Our starting design is an antibody Fv that sits against a largely helical face of its target, an Lrp/AsnC ligand binding domain-containing protein.

The target: MESLEAYILVNTESGKLWKVAEEALKIPGVKMAHAVTGEYDVIAYAEFPSIQDLERIIRVFQLIEGVVRTHTSIAIPTRLSEEH

The starting design: VH: QVQLVESGGGVVRPGRSLRLSCAASGFTVSDYHMNWVRQAPGKGLEWVAYIGPKEDETYYRDSVKGRFTISRDDSKNTLYLQMNSLRTEDTAVYYCARDDLDRSDDGVWLAGMDVWGLGTTVTVSS VL: DIVMTQSPLSLSVTPGEPASISCRSSQSLLILIGKSDLDWYLQKPGHSPQLLIYLASKRASGVPDRFSGSGSGTEYTLKISRVEAEDVGVYYCMQDRQSPFTFGQGTKLEIK

Predicted starting complex, target first:
């Protein structure tokens, strides 16, 4: 059974982005979390076995101090060509 | 001191409406998942609805969907349950309850409903 | 919907004796790192429910050491090592793995 992947794009309160990134890394299933520039303040990457696990991860994110909004994109795997 | 106090229960006939309130003190309602849970006389606990923090995402059990609306007023730090088209099966004590996180040394986890109100009684009878 | 089934539904215990309550779910409640989204609540007579155990095995703040939770997957157990008179009430398991969140039927604990 393959693991599913998602990116969780987060807007935070002013001055909270590094704390949110640190807390996000502590959520089971979250593998990477970075404070970023641009439209969002934090981008996290998560691996999980089911959609219910993604729902749990999002529920935890929503409770992190400084999180204002989350947007989740489930990854569609990129197919790589085999080398000849 | 963290506290939840429900009000607005009463006796009504089927088809009528009631609005329950849940006033919070010691914490900000919009920072937490908030729940309504009910208990019919002599019966067990039944989850009714919840509202997510800040983005106002709502979820309902099927038997109340379309009839009940969970909401909150951040200026009053108060959670609401608007109950329309009430049925005798809706007769229960209604509790509000707060979900929280556990930030112990092994990670950040969801930690059940750690704060409950005292309950308010709704009776729907003809 | 995940159905939660408790057994026994009623339990009569001599003070000082252990008690054990089982909860079975119709689907796995496992989450990552061997944790489970399974909570236990106690409702004492005339009171609101109170959280005892979350994540199947973690005691909530202020809950005495005589309460312990265990289990994984679809089967969970709440144990009371030495029942005291204040432990009387109805015990509920609840899953918060997925909405709609659901409770077991309850187990009434009484003192003999």
């Amino acid at each position: 059974m393959e693991s599913l992947e998602a990116y969780i794009l987060v807007n935070t309160e002013s001055g909270k982005l590094w704390k949110v990134a640190e807390e996000a890394l502590k959520i089971p299933g979250v593998k990477m979390a970075h404070a970023v520039t641009g439209e969002y303040d934090v981008i996290a990457y998560a691996e999980f076995p089911s959609i219910q696990d993604l729902e749990r991860i999002i529920r935890v994110f929503q409770l992190i101090e400084g999180v204002v909004r989350t947007h989740t994109s489930i990854a569609i795997p990129t197919r790589l060509s085999e080398e000849h | 001191q963290v506290q939840l106090v429900e009000s607005g229960g009463g006796v009504v006939r089927p088809g009528r409406s009631l609005r329950l309130s849940c006033a919070a003190s010691g914490f900000t309602v919009s920072d937490y998942h908030m729940n309504w849970v009910r208990q019919a006389p002599g019966k067990g606990l039944e989850w009714v609805a919840y509202i997510g923090p800040k983005e106002d995402e709502t979820y309902y059990r099927d038997s109340v969907k379309g009839r009940f609306t969970i909401s909150r007023d951040d200026s009053k730090n108060t959670l609401y349950l608007q109950m329309n088209s009430l049925r005798t099966e809706d007769t229960a004590v209604y509790y509000c309850a707060r979900d929280d996180l556990d930030r112990s040394d092994d990670g950040v986890w969801l930690a059940g409903m750690d704060v409950w109100g005292l309950g308010t009684t709704v009776t729907v009878s003809s | 919907d995940i159905v939660m089934t408790q057994s026994p539904l009623s339990l009569s215990v001599t003070p000082g004796e252990p008690a054990s309550i089982s909860c079975r779910s119709s689907q796995s409640l496992l989450i990552l790192i061997g944790k489970s989204d399974l909570d236990w609540y106690l409702q004492k007579p005339g009171h609101s429910p109170q959280l005892l155990i979350y994540l199947a095995s973690k005691r909530a703040s202020g809950v005495p050491d005589r309460f312990s939770g265990s289990g994984s997957g679809t089967e969970y157990t709440l144990k009371i090592s030495r029942v005291e008179a204040e432990d009387v009430g109805v015990y509920y398991c609840m899953q918060d793995r997925q909405s709609p969140f659901t409770f077991g039927q309850g187990t009434k604990l009484e003192i003999k």

All structures and effects on binding here are a prediction model's presumably reasonable guesses, not measurements. Numbering is sequential along each chain. HC and LC mark the binder's heavy and light chains, and unlabelled residues are the target's.

CDR-H3 lies across R59, V60 and L63 and reaches E23, K26 and P28. The other heavy-chain loops meet Q62, while the light chain covers P28, P49 and the stretch from Q52 to R59. We compare each variant with the incumbent, the best design so far.

We begin with LC R97L, replacing a CDR-L3 arginine that forms a salt bridge with D53. Per the model, it probably leaves affinity unchanged. Leucine rests against Q52 and CDR-L1 picks up contacts with D53, perhaps offsetting the lost bridge.

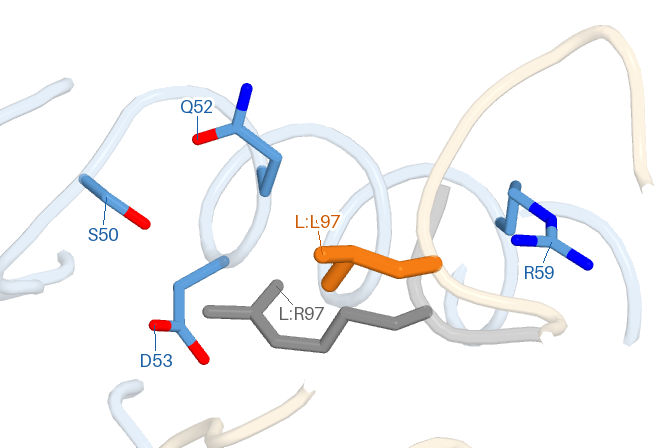
LC R97L beside S50, Q52, D53 and R59, with the old side chain gray, the new one orange and target residues blue. Here and below, any dashes link polar atoms that lie close in one sampled model; the text counts only contacts that most of the models share.

LC I33R replaces a CDR-L1 isoleucine lying against P28. In the prediction, this binder outperforms the incumbent and takes its place. Arginine keeps the P28 contact, and HC L110 gains one with R56. A long aliphatic stem with a water-friendly tip may suit this spot.

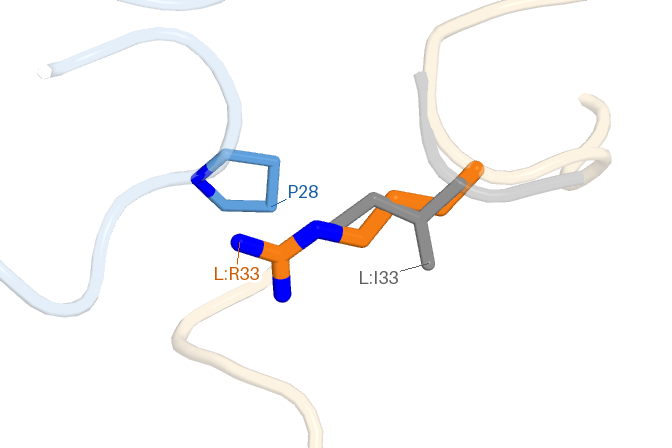
LC I33R beside P28.

HC G52D + LC L55I + LC R97H changes a CDR-H2 glycine with no steady partner, a CDR-L2 leucine grazing R56, and the arginine paired with D53. The combination is predicted to be neutral for binding, so we leave it. Aspartate hydrogen-bonds to Q62, isoleucine makes no lasting contact, and histidine trades D53 for Q52. Nearby, LC D96 gains a salt bridge to R59 while LC D37 loses one to R56, so gains and losses may cancel.

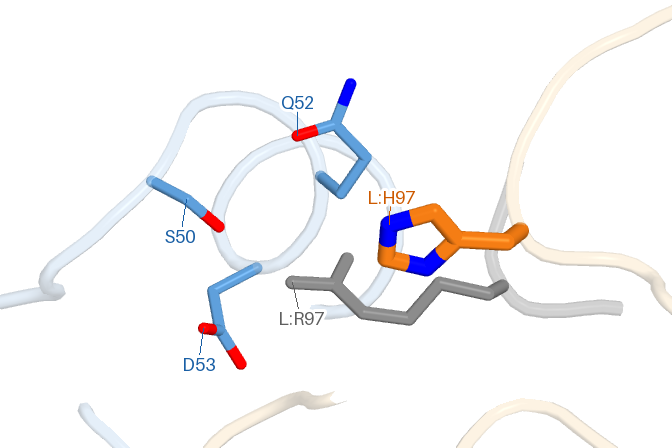
LC R97H beside S50, Q52 and D53.

HC V108I enlarges a CDR-H3 valine that touches K26 and V60 and shares a backbone hydrogen bond with K26. For this variant, predicted affinity rises, and we keep it. Isoleucine preserves those contacts and also reaches E23, suggesting that its extra carbon fills available space.

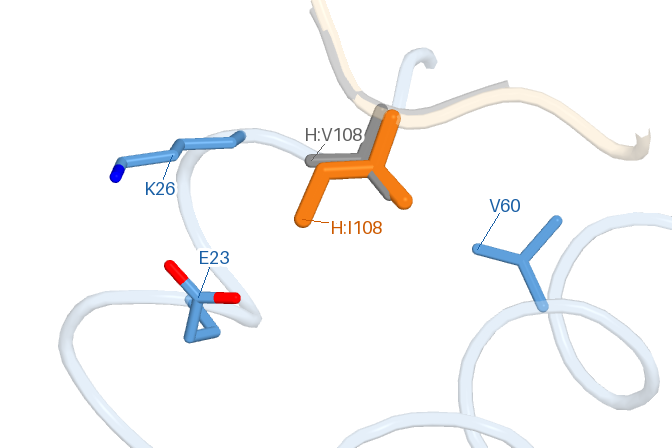
HC V108I among E23, K26 and V60.

LC L32Y puts a ring where a CDR-L1 leucine meets P28 and P49. As far as modelled binding goes, it is detrimental, and leucine stays. Tyrosine retains both partners, adds G29 and makes a backbone hydrogen bond to D53, so the contacts alone don't explain the loss.

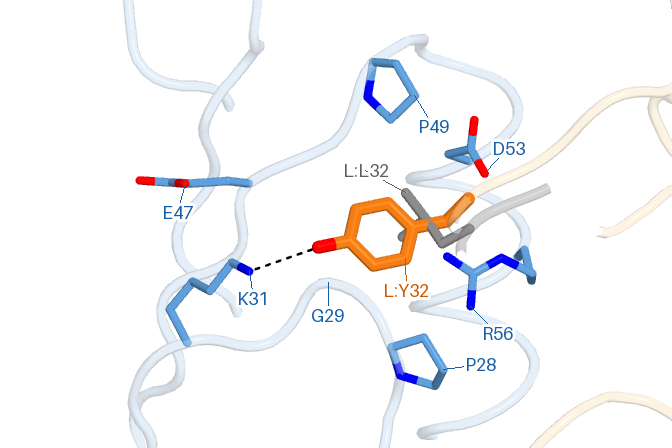
LC L32Y near P28, G29, P49 and D53.

What about LC L32K, at that same contact with P28 and P49? Predicted binding worsens, and we again keep leucine. Lysine touches P28 and G29 but lets go of P49. Taken together, the two replacements suggest that these prolines prefer a compact, nonpolar neighbour.

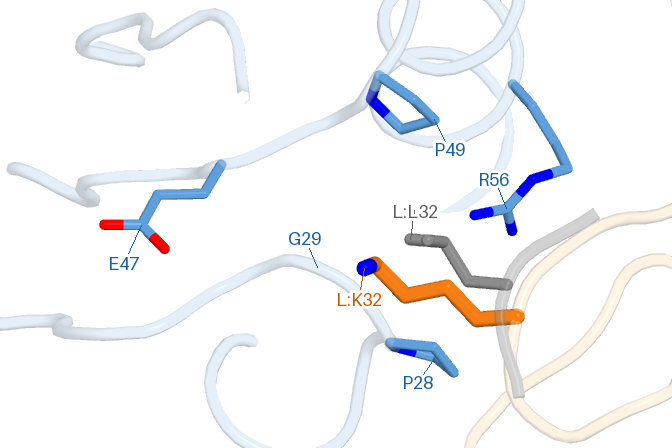
LC L32K near P28, G29 and P49.

HC R103H + HC L110W + LC R97N replaces the CDR-H3 arginine paired with E23, the CDR-H3 leucine on R59 and V60, and the arginine paired with D53. Per the model, this probably lowers affinity, so the incumbent stands. Histidine only grazes E23, tryptophan exchanges V60 for L63, and asparagine settles on Q52. The lost E23 bridge or the bulky ring could be responsible, but we cannot separate the three replacements.

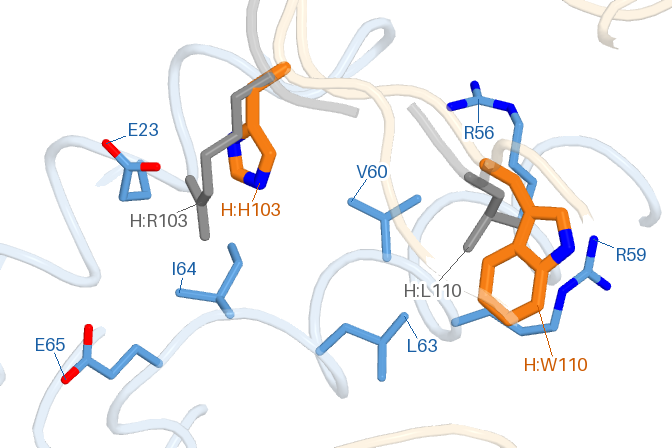
HC L110W and HC R103H near E23, R59, V60 and L63.

LC F101Y adds a hydroxyl to a CDR-L3 ring that just brushes R59. The modelled binder performs like the incumbent, which we retain. Tyrosine leans on R59 and hydrogen-bonds to it, perhaps only repaying the cost of displacing water.

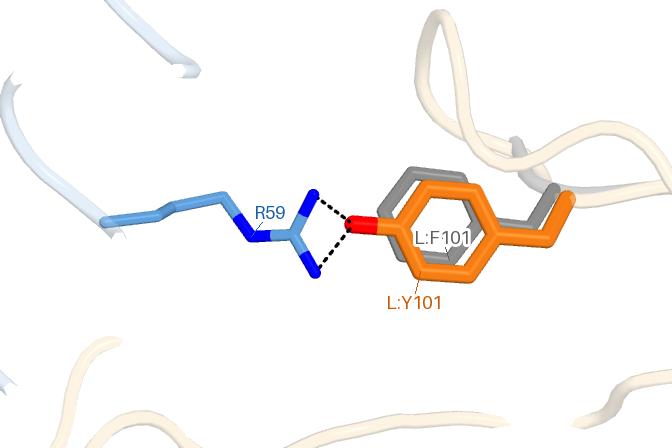
LC F101Y beside R59.

HC P53A replaces a CDR-H2 proline resting on Q62 and L63. It is predicted to be strongly favorable for binding, and becomes the incumbent. Alanine itself touches only Q62, but look at its neighbours: HC Y50 now hydrogen-bonds to R59, and HC K54 to the backbone of Q62 and I64. Removing proline's constraint probably lets the loop settle into these bonds.

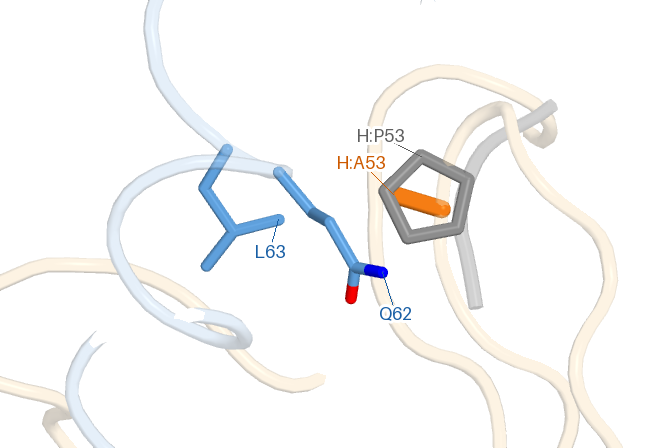
HC P53A beside Q62 and L63.

HC H33L replaces a CDR-H1 histidine that contacts R59, Q62 and L63 and hydrogen-bonds to the R59 backbone. For this variant, computed affinity falls sharply, so histidine stays. Leucine still touches R59 and L63, but its side chain cannot hydrogen-bond, and the bonds from HC Y50 and HC K54 vanish too. Histidine seems to support that whole network.

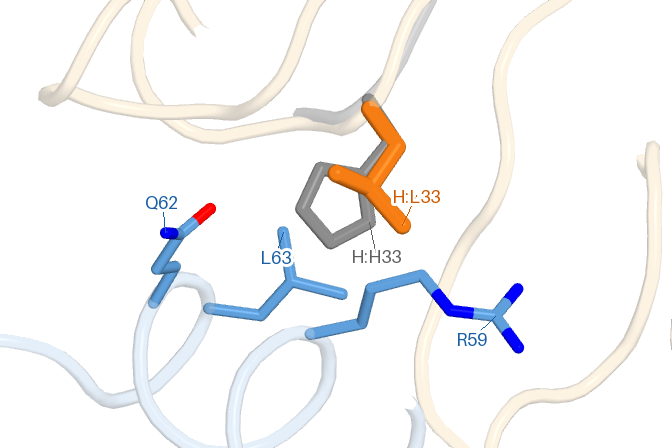
HC H33L among R59, Q62 and L63.

HC W109F shrinks the CDR-H3 ring lying on P28. As far as predicted binding goes, it is neutral, and we keep tryptophan. Phenylalanine also covers P28, so the smaller ring apparently suffices.

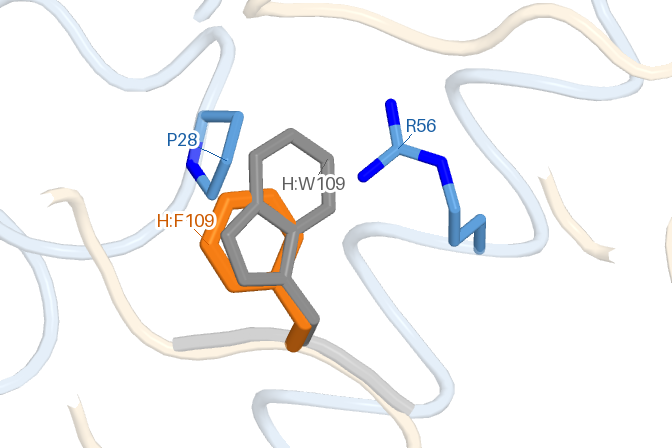
HC W109F near P28 and R56.

Now consider HC G107R, at a CDR-H3 glycine that scarcely reaches K26 and P28. Modelled binding holds, and the incumbent remains. Arginine lies against both, but LC I31 and LC D37 lose their interactions with R56, which may cancel the gain.

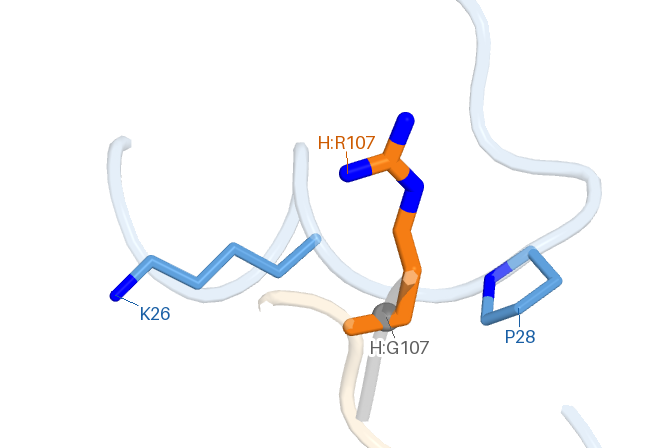
HC G107R beside K26 and P28.

HC E55F replaces a CDR-H2 glutamate that rests on R69 and T70 in a target strand and hydrogen-bonds to Q62 and T70, including the T70 backbone. Per the model, affinity probably drops, so glutamate stays. Phenylalanine spreads over Q62, V68, R69 and T70, but this packing seems a poor substitute for the hydrogen bonds.

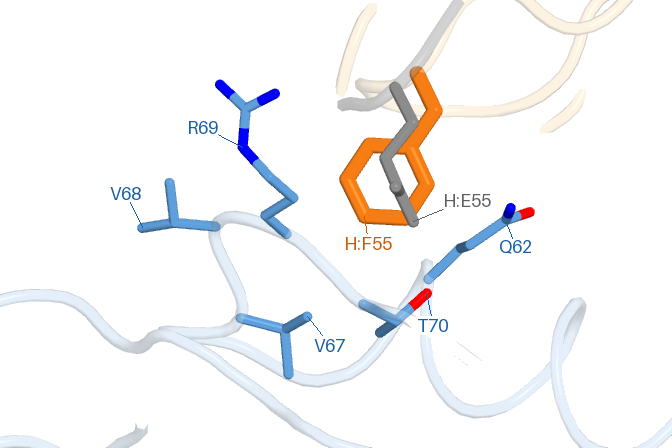
HC E55F near Q62, V68, R69 and T70.

LC R97T shortens the arginine that pairs with D53 and, in this incumbent, hydrogen-bonds to S50. The binder is expected to perform like the incumbent, and we pass over it. Threonine hardly touches the target, while LC L32 gains contacts with D53. As with the leucine replacement, the salt bridge looks dispensable.

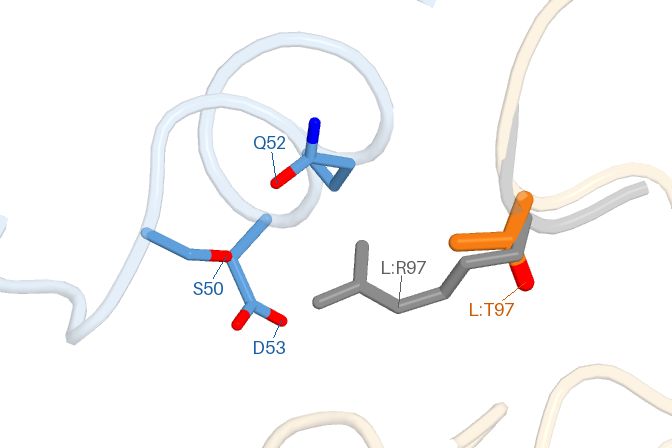
LC R97T beside S50, Q52 and D53.

HC D99Q + LC I31Y + LC F101Y changes a CDR-H3 aspartate grazing R59, a CDR-L1 isoleucine on R56, and the phenylalanine brushing R59. The combination is predicted to be favorable for binding, and all three carry forward. Glutamine hydrogen-bonds to R59, LC Y31 spans D53 and R56, and LC Y101 only skims R59. Since LC F101Y alone looked neutral earlier, the other two are likelier contributors, though neither is tested alone.

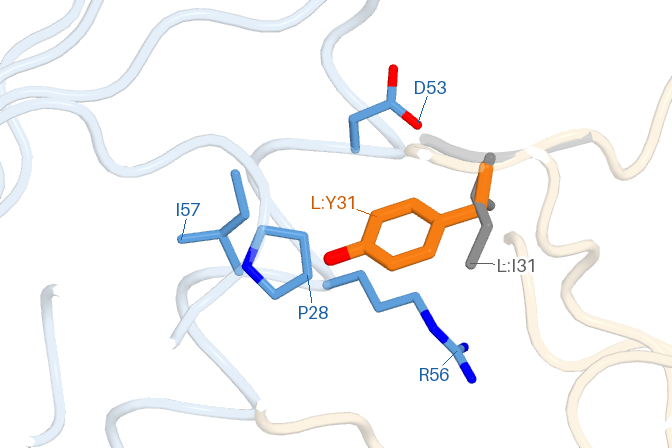
LC I31Y near P28, D53, R56 and I57.

HC Y50Q replaces a CDR-H2 tyrosine that both presses against R59 and hydrogen-bonds to it. For this variant, predicted affinity stays level, and tyrosine remains. Glutamine keeps the hydrogen bond without the packing, suggesting that the ring is optional.

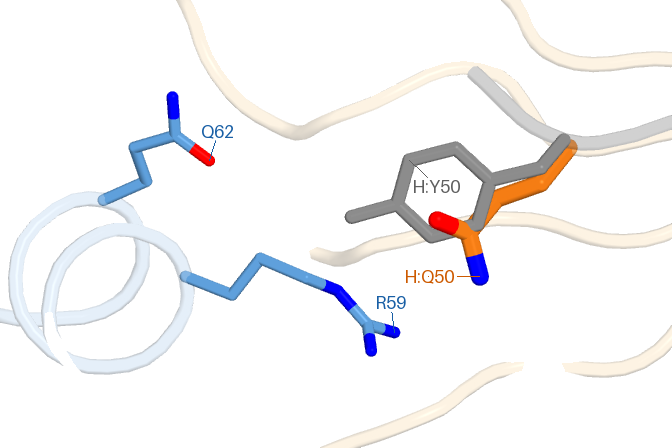
HC Y50Q beside R59 and Q62.

The best design overall carries HC P53A + HC D99Q + HC V108I + LC I31Y + LC I33R + LC F101Y. It is predicted to bind far better than the start, with a confidently modelled interface.

Its sequence: VH: QVQLVESGGGVVRPGRSLRLSCAASGFTVSDYHMNWVRQAPGKGLEWVAYIGAKEDETYYRDSVKGRFTISRDDSKNTLYLQMNSLRTEDTAVYYCARQDLDRSDDGIWLAGMDVWGLGTTVTVSS VL: DIVMTQSPLSLSVTPGEPASISCRSSQSLLYLRGKSDLDWYLQKPGHSPQLLIYLASKRASGVPDRFSGSGSGTEYTLKISRVEAEDVGVYYCMQDRQSPYTFGQGTKLEIK

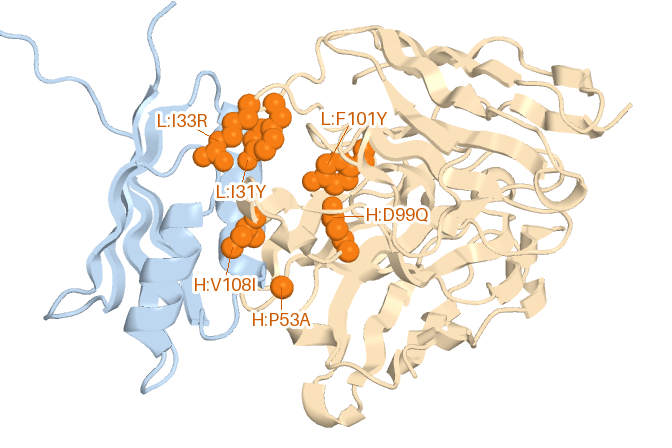
The final complex, with the target pale blue, the binder pale orange and side chains that differ from the start as orange spheres.

So what does this target want? The predictions favor a polar network around R59, Q62 and T70: histidine at HC 33, glutamate at HC 55, and alanine at HC 53, which apparently lets HC 50 and HC 54 make their hydrogen bonds. Alongside it they favor well-fitted nonpolar packing, with isoleucine at HC 108 against K26 and V60, and leucine at LC 32 against P28 and P49. Arginine is preferred to isoleucine at LC 33, while glutamine at HC 99 and tyrosine at LC 31 are supported only as part of a combination. LC 97 tolerates varied side chains, and HC 109 accepts either ring tried.

The predictions argue against proline at HC 53, hydrophobic replacements at HC 33 or HC 55, and tyrosine or lysine at LC 32, and they suggest caution in changing HC R103 and HC L110 together. On this surface, a side chain that touches more of the target does not necessarily give better predicted binding.